User: The target is the plasmid-encoded fimbriae regulatory protein from Enterobacteriaceae: MSESIVTKIISIVQERQNMDDGAPVKTRDIADAAGLSIYQVRLYLEQLHDVGVLEKVNAGKGVPGLWRLL
The starting antibody Fv is: VH: QVQLVQSGAEVKKPGASVKVSCKASGYTFKSYDIHWVRQAPGQGLEWMGYISPRNGITKYAQNFQDRVTMTRDTSISTAYMELSRLRSDDTAVYYCARFPGWWPPSTNSDYWGQGTTVTVSS VL: DIVMSQSPSSLSASVGDRVTITCKSSQSFPFPEVVPKRLAWYQQKPGKSPKLLIYWGSTRASGVPDRFSGSGSGTDFTLTISSLQPEDFATYYCQQYLRLVTFGQGTKLEIK

Folding the sequences together gives this model.
């Protein structure tokens, strides 16, 4: 996994949470800020979730997930 | 300054439930998870779980999954831990805690409640 | 679940001694160049709540004396006290927050 993309994603999530008093961040907002498709960004987000860096907050069918740093 | 103040000691019989409160002050309650940790007499620290006060999301340690419930009331900046179907080996001091943030910017301090002694005896 | 194996379980030492306590996790910390290590050390004195000493593997918490240092990588981590003081006799715990939270079983440091 690319460390530069991982660093960018983590920074985006952190900045958004800092601005919004810790609120979880939508997959779409991360993708837009990172310049990646929702599909690409979800692959990174799931891997970061699997290793305990991120928490998946809402993963309803057909609804973009929400993510927060652990 | 940041404080976590817990409810007082409890004496319970096996099979009962206990609910411990943890009132936070000196910081934005919704911004930090509240963890619960217990310690049986002469034993080590045992993590029970956490609650995120913003949205009520919880994660529990596997050993407590079926007996613990963590809640909060953001209007009074208070977190709660309820443990059901108590046994004598649940006798312990129960702490609430705010751990340092693992991500910059991080607070470089932890905060713990004073502890709540729960004694379970027949 | 991540297991934290701490050693020794107890240790006797004299004031002025150099003490080393180790902690081994069942899993390595991912992305070590970009993700802060979620490894901390706590001190607990009898009848008191625990107190943070080290976070991110090697960073001292506010107000912690220079004699406390944390080191390690991969799965193996060490807390070192370079010159024991009378107030350092306590129980020490390592903690991971990689997947949920786990504490090591503790190391009781006693006066020799």
């Amino acid at each position: 996994m690319s460390e530069s993309i991982v660093t960018k994603i983590i920074s985006i999530v952190q900045e958004r949470q800092n601005m919004d008093d810790g609120a979880p961040v939508k997959t779409r907002d991360i993708a837009d800020a990172a310049g990646l498709s929702i599909y690409q960004v979800r692959l990174y987000l799931e891997q970061l979730h699997d290793v305990g860096v991120l928490e998946k907050v809402n993963a309803g069918k057909g609804v973009p997930g929400l993510w927060r740093l652990l | 300054q940041v404080q976590l103040v817990q409810s007082g000691a409890e004496v319970k019989k096996p099979g009962a439930s206990v609910k411990v409160s943890c009132k936070a002050s000196g910081y934005t309650f919704k911004s930090y998870d509240i963890h619960w940790v217990r310690q049986a007499p002469g034993q080590g620290l045992e993590w029970m779980g956490y609650i995120s006060p913003r949205n009520g999301i919880t994660k529990y340690a596997q050993n407590f999954q079926d007996r613990v419930t963590m809640t909060r009331d953001t209007s009074i900046s208070t977190a709660y831990m309820e443990l059901s179907r108590l046994r004598s080996d649940d006798t312990a001091v129960y702490y609430c805690a705010r751990f340092p943030g693992w991500w910059p910017p991080s607070t470089n301090s932890d905060y713990w409640g004073q502890g709540t002694t729960v004694t379970v005896s027949s | 679940d991540i297991v934290m194996s701490q050693s020794p379980s107890s240790l006797s030492a004299s004031v002025g001694d150099r003490v080393t306590i180790t902690c081994k996790s069942s899993q390595s910390f991912p992305f070590p160049e970009v993700v802060p290590k979620r490894l901390a050390w706590y001190q607990q004195k009898p009848g008191k709540s625990p107190k943070l000493l080290i976070y991110w593997g090697s960073t001292r918490a506010s107000g912690v004396p220079d004699r406390f240092s944390g080191s390690g990588s991969g799965t193996d981590f060490t807390l070192t006290i370079s010159s024991l003081q009378p107030e350092d006799f306590a129980t020490y715990y390592c903690q991971q927050y990689l997947r949920l939270v786990t504490f090591g079983q503790g190391t009781k440091l006693e006066i020799k």
Where is the site?

Model: It spans the target's helical residues E3 to D20, the D21 to P24 loop, the stretch from L48 to A59, and the C-terminal L66 to L70. The starting Fv has no reliable pose. All structures and outcomes here are computed, with no binder made or assayed. HC and LC mark the antibody's heavy and light chains, each numbered sequentially.

User: What does HC N55L do, in CDR-H2?

Model: Without a pose, HC N55 has no assignable contacts. The mutant ranks far better and becomes the parent, the design that further changes build on. The leucine only grazes target V57, too little to explain so large a gain.

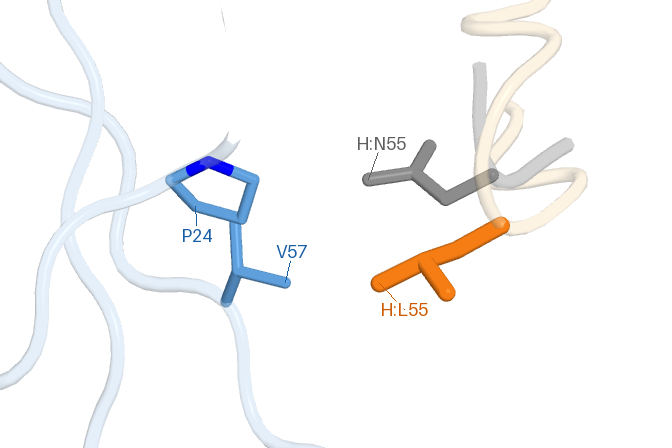
HC N55L near target P24 and V57, with the old side chain gray, the new one orange and target residues blue. The close-ups each come from a single predicted structure, whose polar contacts are dashed; a bond that most other predictions lack is treated as absent in the text.

User: And HC R54F, next door?

Model: HC R54 hydrogen-bonds to the backbone of target D21 and rests against A23. The change is predicted to be deleterious, so the parent stays. Phenylalanine contacts target A23 and P24 but cannot make that bond, and the bonds from HC S31 to target D21 and LC R38 to target V53 also go. Added packing apparently cannot replace them.

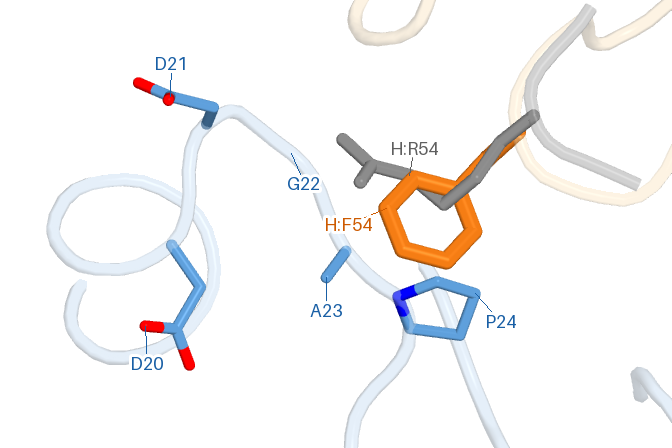
HC R54F beside target D21, A23 and P24.

User: What about LC R99K, in CDR-L3?

Model: LC R99 hydrogen-bonds to the backbones of target H49 and D50, and touches D50 and G52. This mutant comes out ahead in the prediction and is carried forward. Lysine keeps the target D50 bond and lies against V51 and G52, though LC R38 loses its bond to target L70. A slimmer cation may fit this helix end more easily.

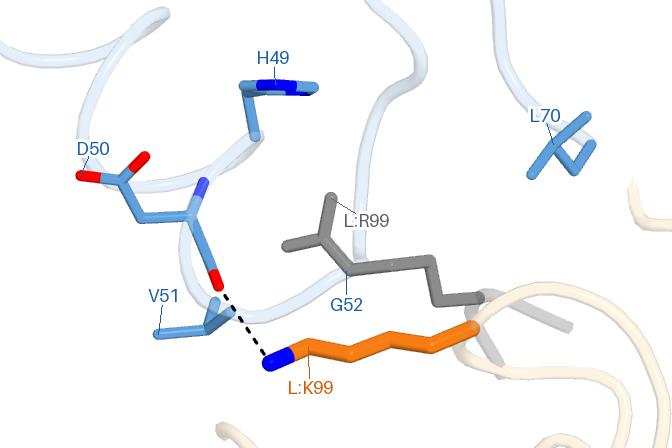
LC R99K with target H49, D50, V51 and G52.

User: How do LC F31N and LC V34T fare together, in CDR-L1?

Model: LC F31 sits against target M1, V6, L48 and V53, and LC V34 against target E3. The pair ranks far worse and is dropped. No reliable pose remains. Putting a polar amide where a ring covers a hydrophobic patch is a plausible cause, but the two changes cannot be separated here.

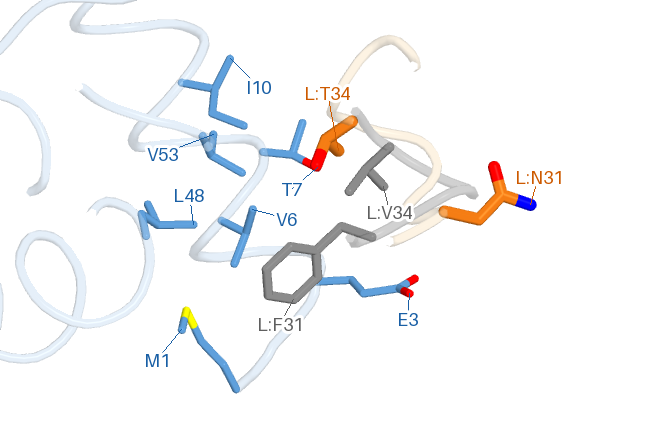
LC F31N and V34T laid onto the parent's pose, with target M1, E3, V6, L48 and V53.

User: What happens with LC P30I?

Model: LC P30 rests on target V51. By the model, the mutant is far less likely to bind. Isoleucine hardly reaches target V51, while LC F31 trades target V6 for V51 and LC R38 loses its bond to target V53. This suggests that proline's rigid ring helps position the loop.

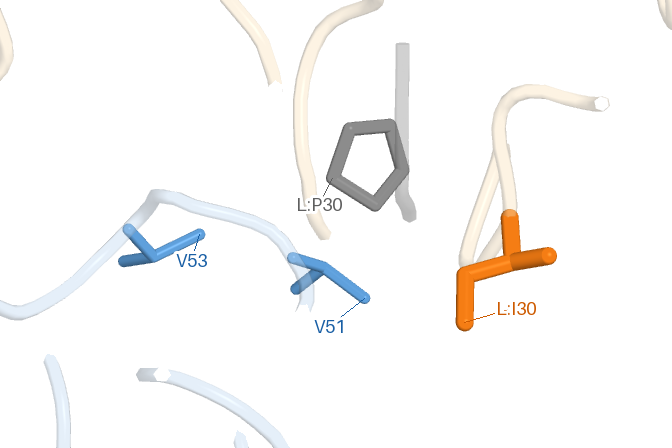
LC P30I next to target V51 and V53.

User: And an aromatic there, LC P30F?

Model: The parent still has proline against target V51, and this mutant falls far behind it in the prediction. Phenylalanine finds no lasting target contact. LC R38 again loses its bond to target V53, and LC L98 and K99 lose target G52 and V51, respectively. The disturbance seems to spread into CDR-L3.

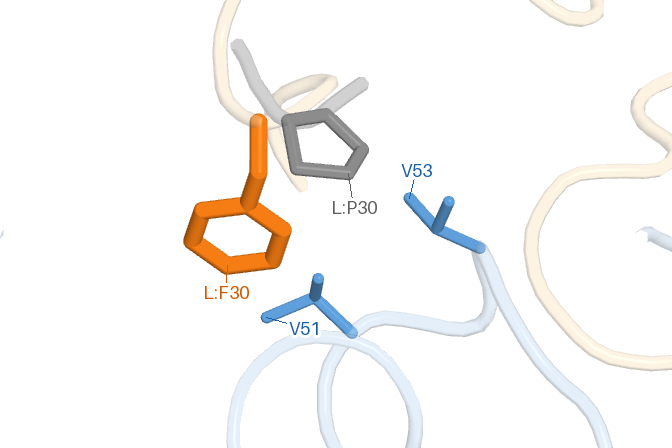
LC P30F with target V51 and V53.

User: What does HC R54L give?

Model: It replaces the arginine that bonds to target D21 and touches A23. The change is predicted to be strongly deleterious. Leucine keeps only the target A23 contact, and HC W103 comes off target D21. New contacts elsewhere, including a bond from HC Y50 to target R68, apparently cannot offset a looser hold on this loop.

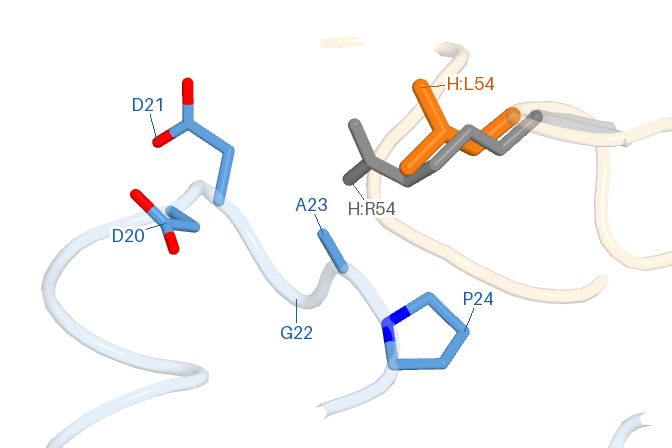
HC R54L beside the target stretch from D20 to P24.

User: How about HC Y50L, also in CDR-H2?

Model: HC Y50 hydrogen-bonds to target E55. The mutant ranks far worse, and the parent stands. The Fv can no longer be placed with confidence. Leucine lacks both the ring and the hydroxyl, so tyrosine's reach to that carboxylate probably matters.

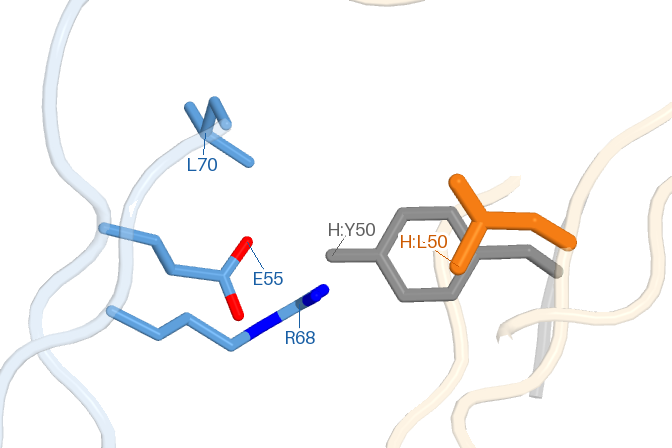
HC Y50L with target E55, R68 and L70.

User: What about HC W102L with HC N108T, in CDR-H3?

Model: HC W102 touches target I10 and L69 and shares a backbone-to-backbone hydrogen bond with L70, while HC N108 has no stable contact. The pair is predicted to be beneficial, and both changes enter the parent. Leucine keeps the backbone bond and nestles against target V53, L69 and L70, while threonine also lacks a stable contact. LC R38 loses its bond to target V53. A smaller hydrophobe may suit this spot, but neither change can be credited alone.

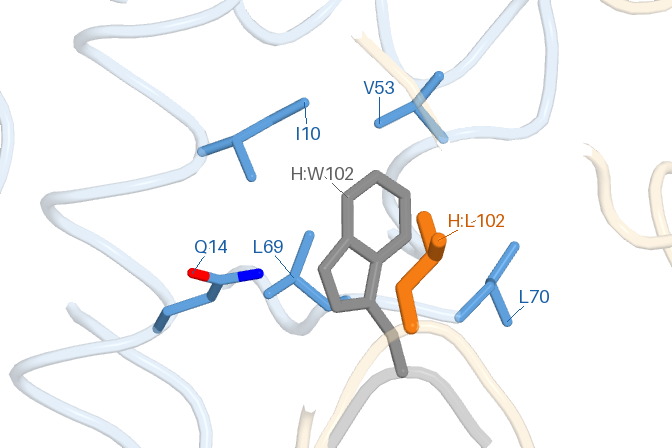
HC W102L among target I10, V53, L69 and L70.

User: And HC R54Y?

Model: HC R54 still bonds to the target D21 backbone and leans on A23. The mutant comes out far behind in the prediction. Tyrosine retains only the packing, and HC L102 and W103 lose target V53 and L69, respectively. Its hydroxyl can donate a hydrogen bond, but presumably not from where arginine does.

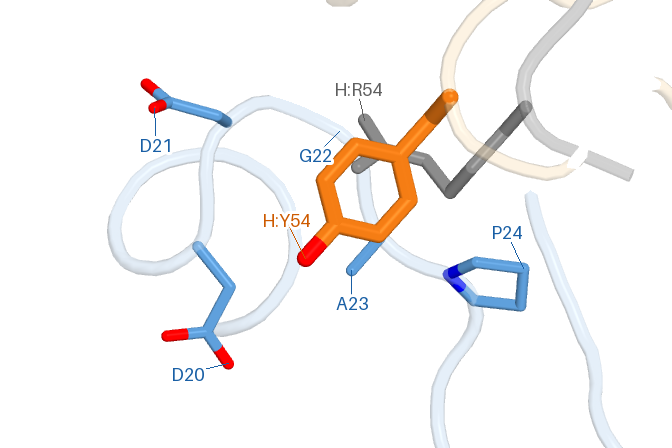
HC R54Y near target D21, G22 and A23.

User: What does HC P104N do?

Model: HC P104 makes no consistent contact with the target. By the model, this mutant is more likely to bind, and it becomes the parent. Asparagine merely brushes target N18, but the HC W103 backbone now bonds to that residue. LC R38 regains its bond to target V53, while HC L102 leaves target V53 and L69. Removing proline may let CDR-H3 settle against the helix.

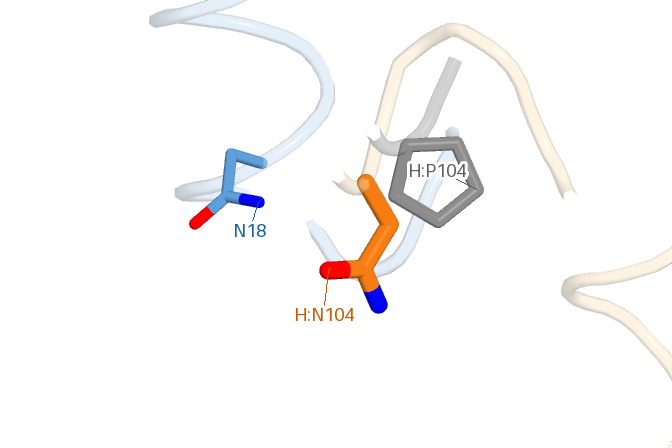
HC P104N beside target N18.

User: How does LC P30M fare?

Model: LC P30 lies on target V51, as before. The mutant ranks far worse. Methionine keeps that contact, yet HC W103 loses target Q17 and N18, including the backbone bond. As with isoleucine and phenylalanine, the likely cost is losing proline's compact, constrained shape, since touching target V51 is not enough.

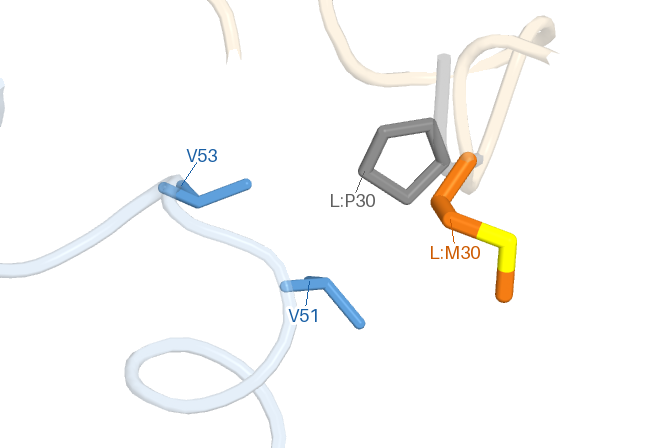
LC P30M alongside target V51 and V53.

User: What about LC V34Q?

Model: LC V34 contacts target E3 and V6. The change is predicted to be strongly deleterious. Glutamine keeps only target V6, and farther away HC W103 loses its bond to target N18 and HC L102 its packing against target L70. A longer, polar side chain may sit poorly on this helix and shift the Fv.

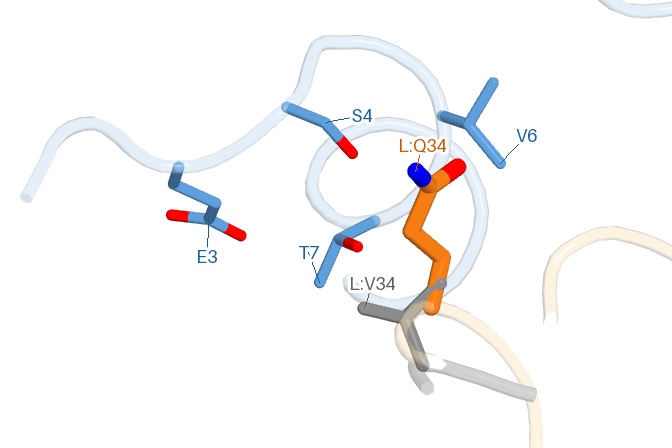
LC V34Q with target E3, S4, V6 and T7.

User: And HC W103R?

Model: HC W103 spreads over target Q17, N18, D21, G22 and L69, with its backbone bonded to N18. The mutant comes out behind in the prediction. Arginine packs only against target Q17, and its backbone bonds to Q14 instead. A flexible, charged chain probably cannot fill the space that the broad indole covers.

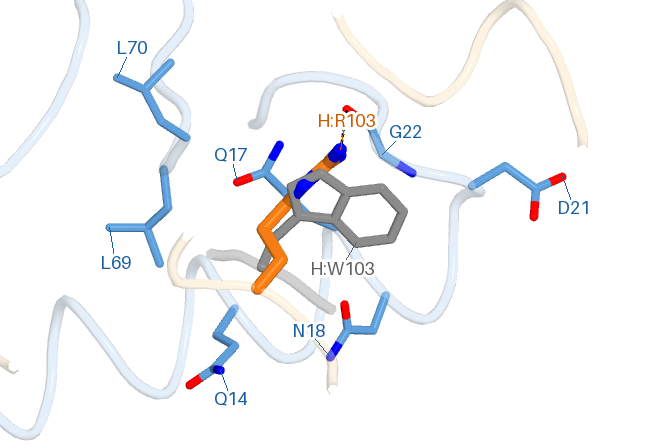
HC W103R among target Q14, Q17, N18, D21 and L69.

User: What happens with HC R54P?

Model: The arginine's partners remain target D21 and A23. This mutant is far less likely to bind, by the model. Proline only skims target D21, G22 and A23. Like the other replacements here, it loses the bond to the target backbone, the likeliest shared cause.

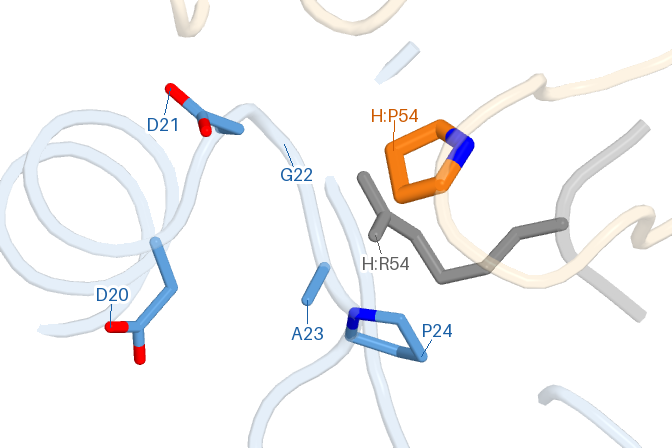
HC R54P facing target D21, G22 and A23.

User: What about HC D33E, in CDR-H1?

Model: HC D33 forms a salt bridge with target R68. The mutant ranks far worse, leaving the parent in place. Glutamate keeps the bridge and adds packing against target L70, but HC L102 loses its own packing there, and LC V34 comes off target E3 and V6. The extra methylene may push the interface out of register.

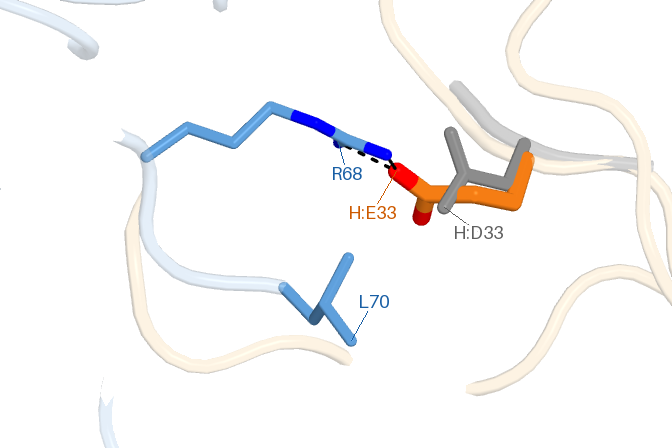
HC D33E with target R68 and L70.

User: Which design is best overall?

Model: The one carrying HC N55L, W102L, P104N and N108T with LC R99K. It ranks far better than the start, and its predicted interface is confident.
Its sequence is: VH: QVQLVQSGAEVKKPGASVKVSCKASGYTFKSYDIHWVRQAPGQGLEWMGYISPRLGITKYAQNFQDRVTMTRDTSISTAYMELSRLRSDDTAVYYCARFPGLWNPSTTSDYWGQGTTVTVSS VL: DIVMSQSPSSLSASVGDRVTITCKSSQSFPFPEVVPKRLAWYQQKPGKSPKLLIYWGSTRASGVPDRFSGSGSGTDFTLTISSLQPEDFATYYCQQYLKLVTFGQGTKLEIK

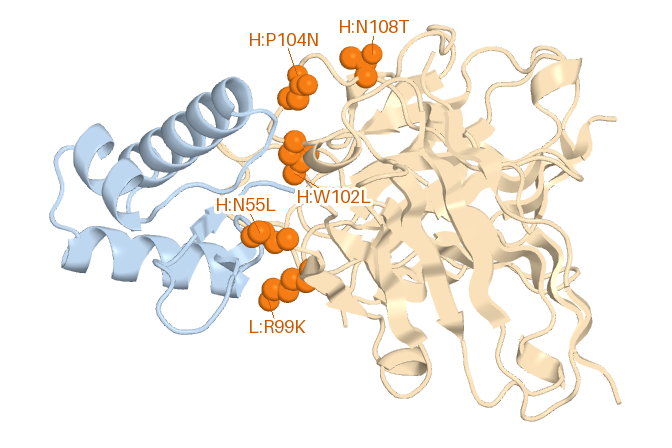
The whole final complex, with the target pale blue, the binder pale orange and side chains that differ from the start as orange spheres.

User: What does this target want from a binder?

Model: The predictions favor precisely placed polar groups. In the heavy chain, these are a short acid at HC 33 for target R68, tyrosine at HC 50 for target E55, and arginine at HC 54 for the target D21 backbone. LC K99, preferred over arginine, bonds to the target backbone at D50, and LC R38 does so at G52 and V53.

They also favor well-sized hydrophobes: tryptophan at HC 103 across target Q17, N18 and L69, proline at LC 30 on target V51, and valine at LC 34 on target E3 and V6. LC F31 on target V6 and L48, and HC L102 on target L70, have support only from paired changes. HC L55 and N104 are favored despite little direct contact.

The predictions disfavor trading the HC 50 or 54 hydrogen bonds for nonpolar contact, putting larger residues at LC 30, or placing long polar or charged side chains at LC 34 or HC 103. Even with the charge kept, a longer side chain at HC 33 is best avoided.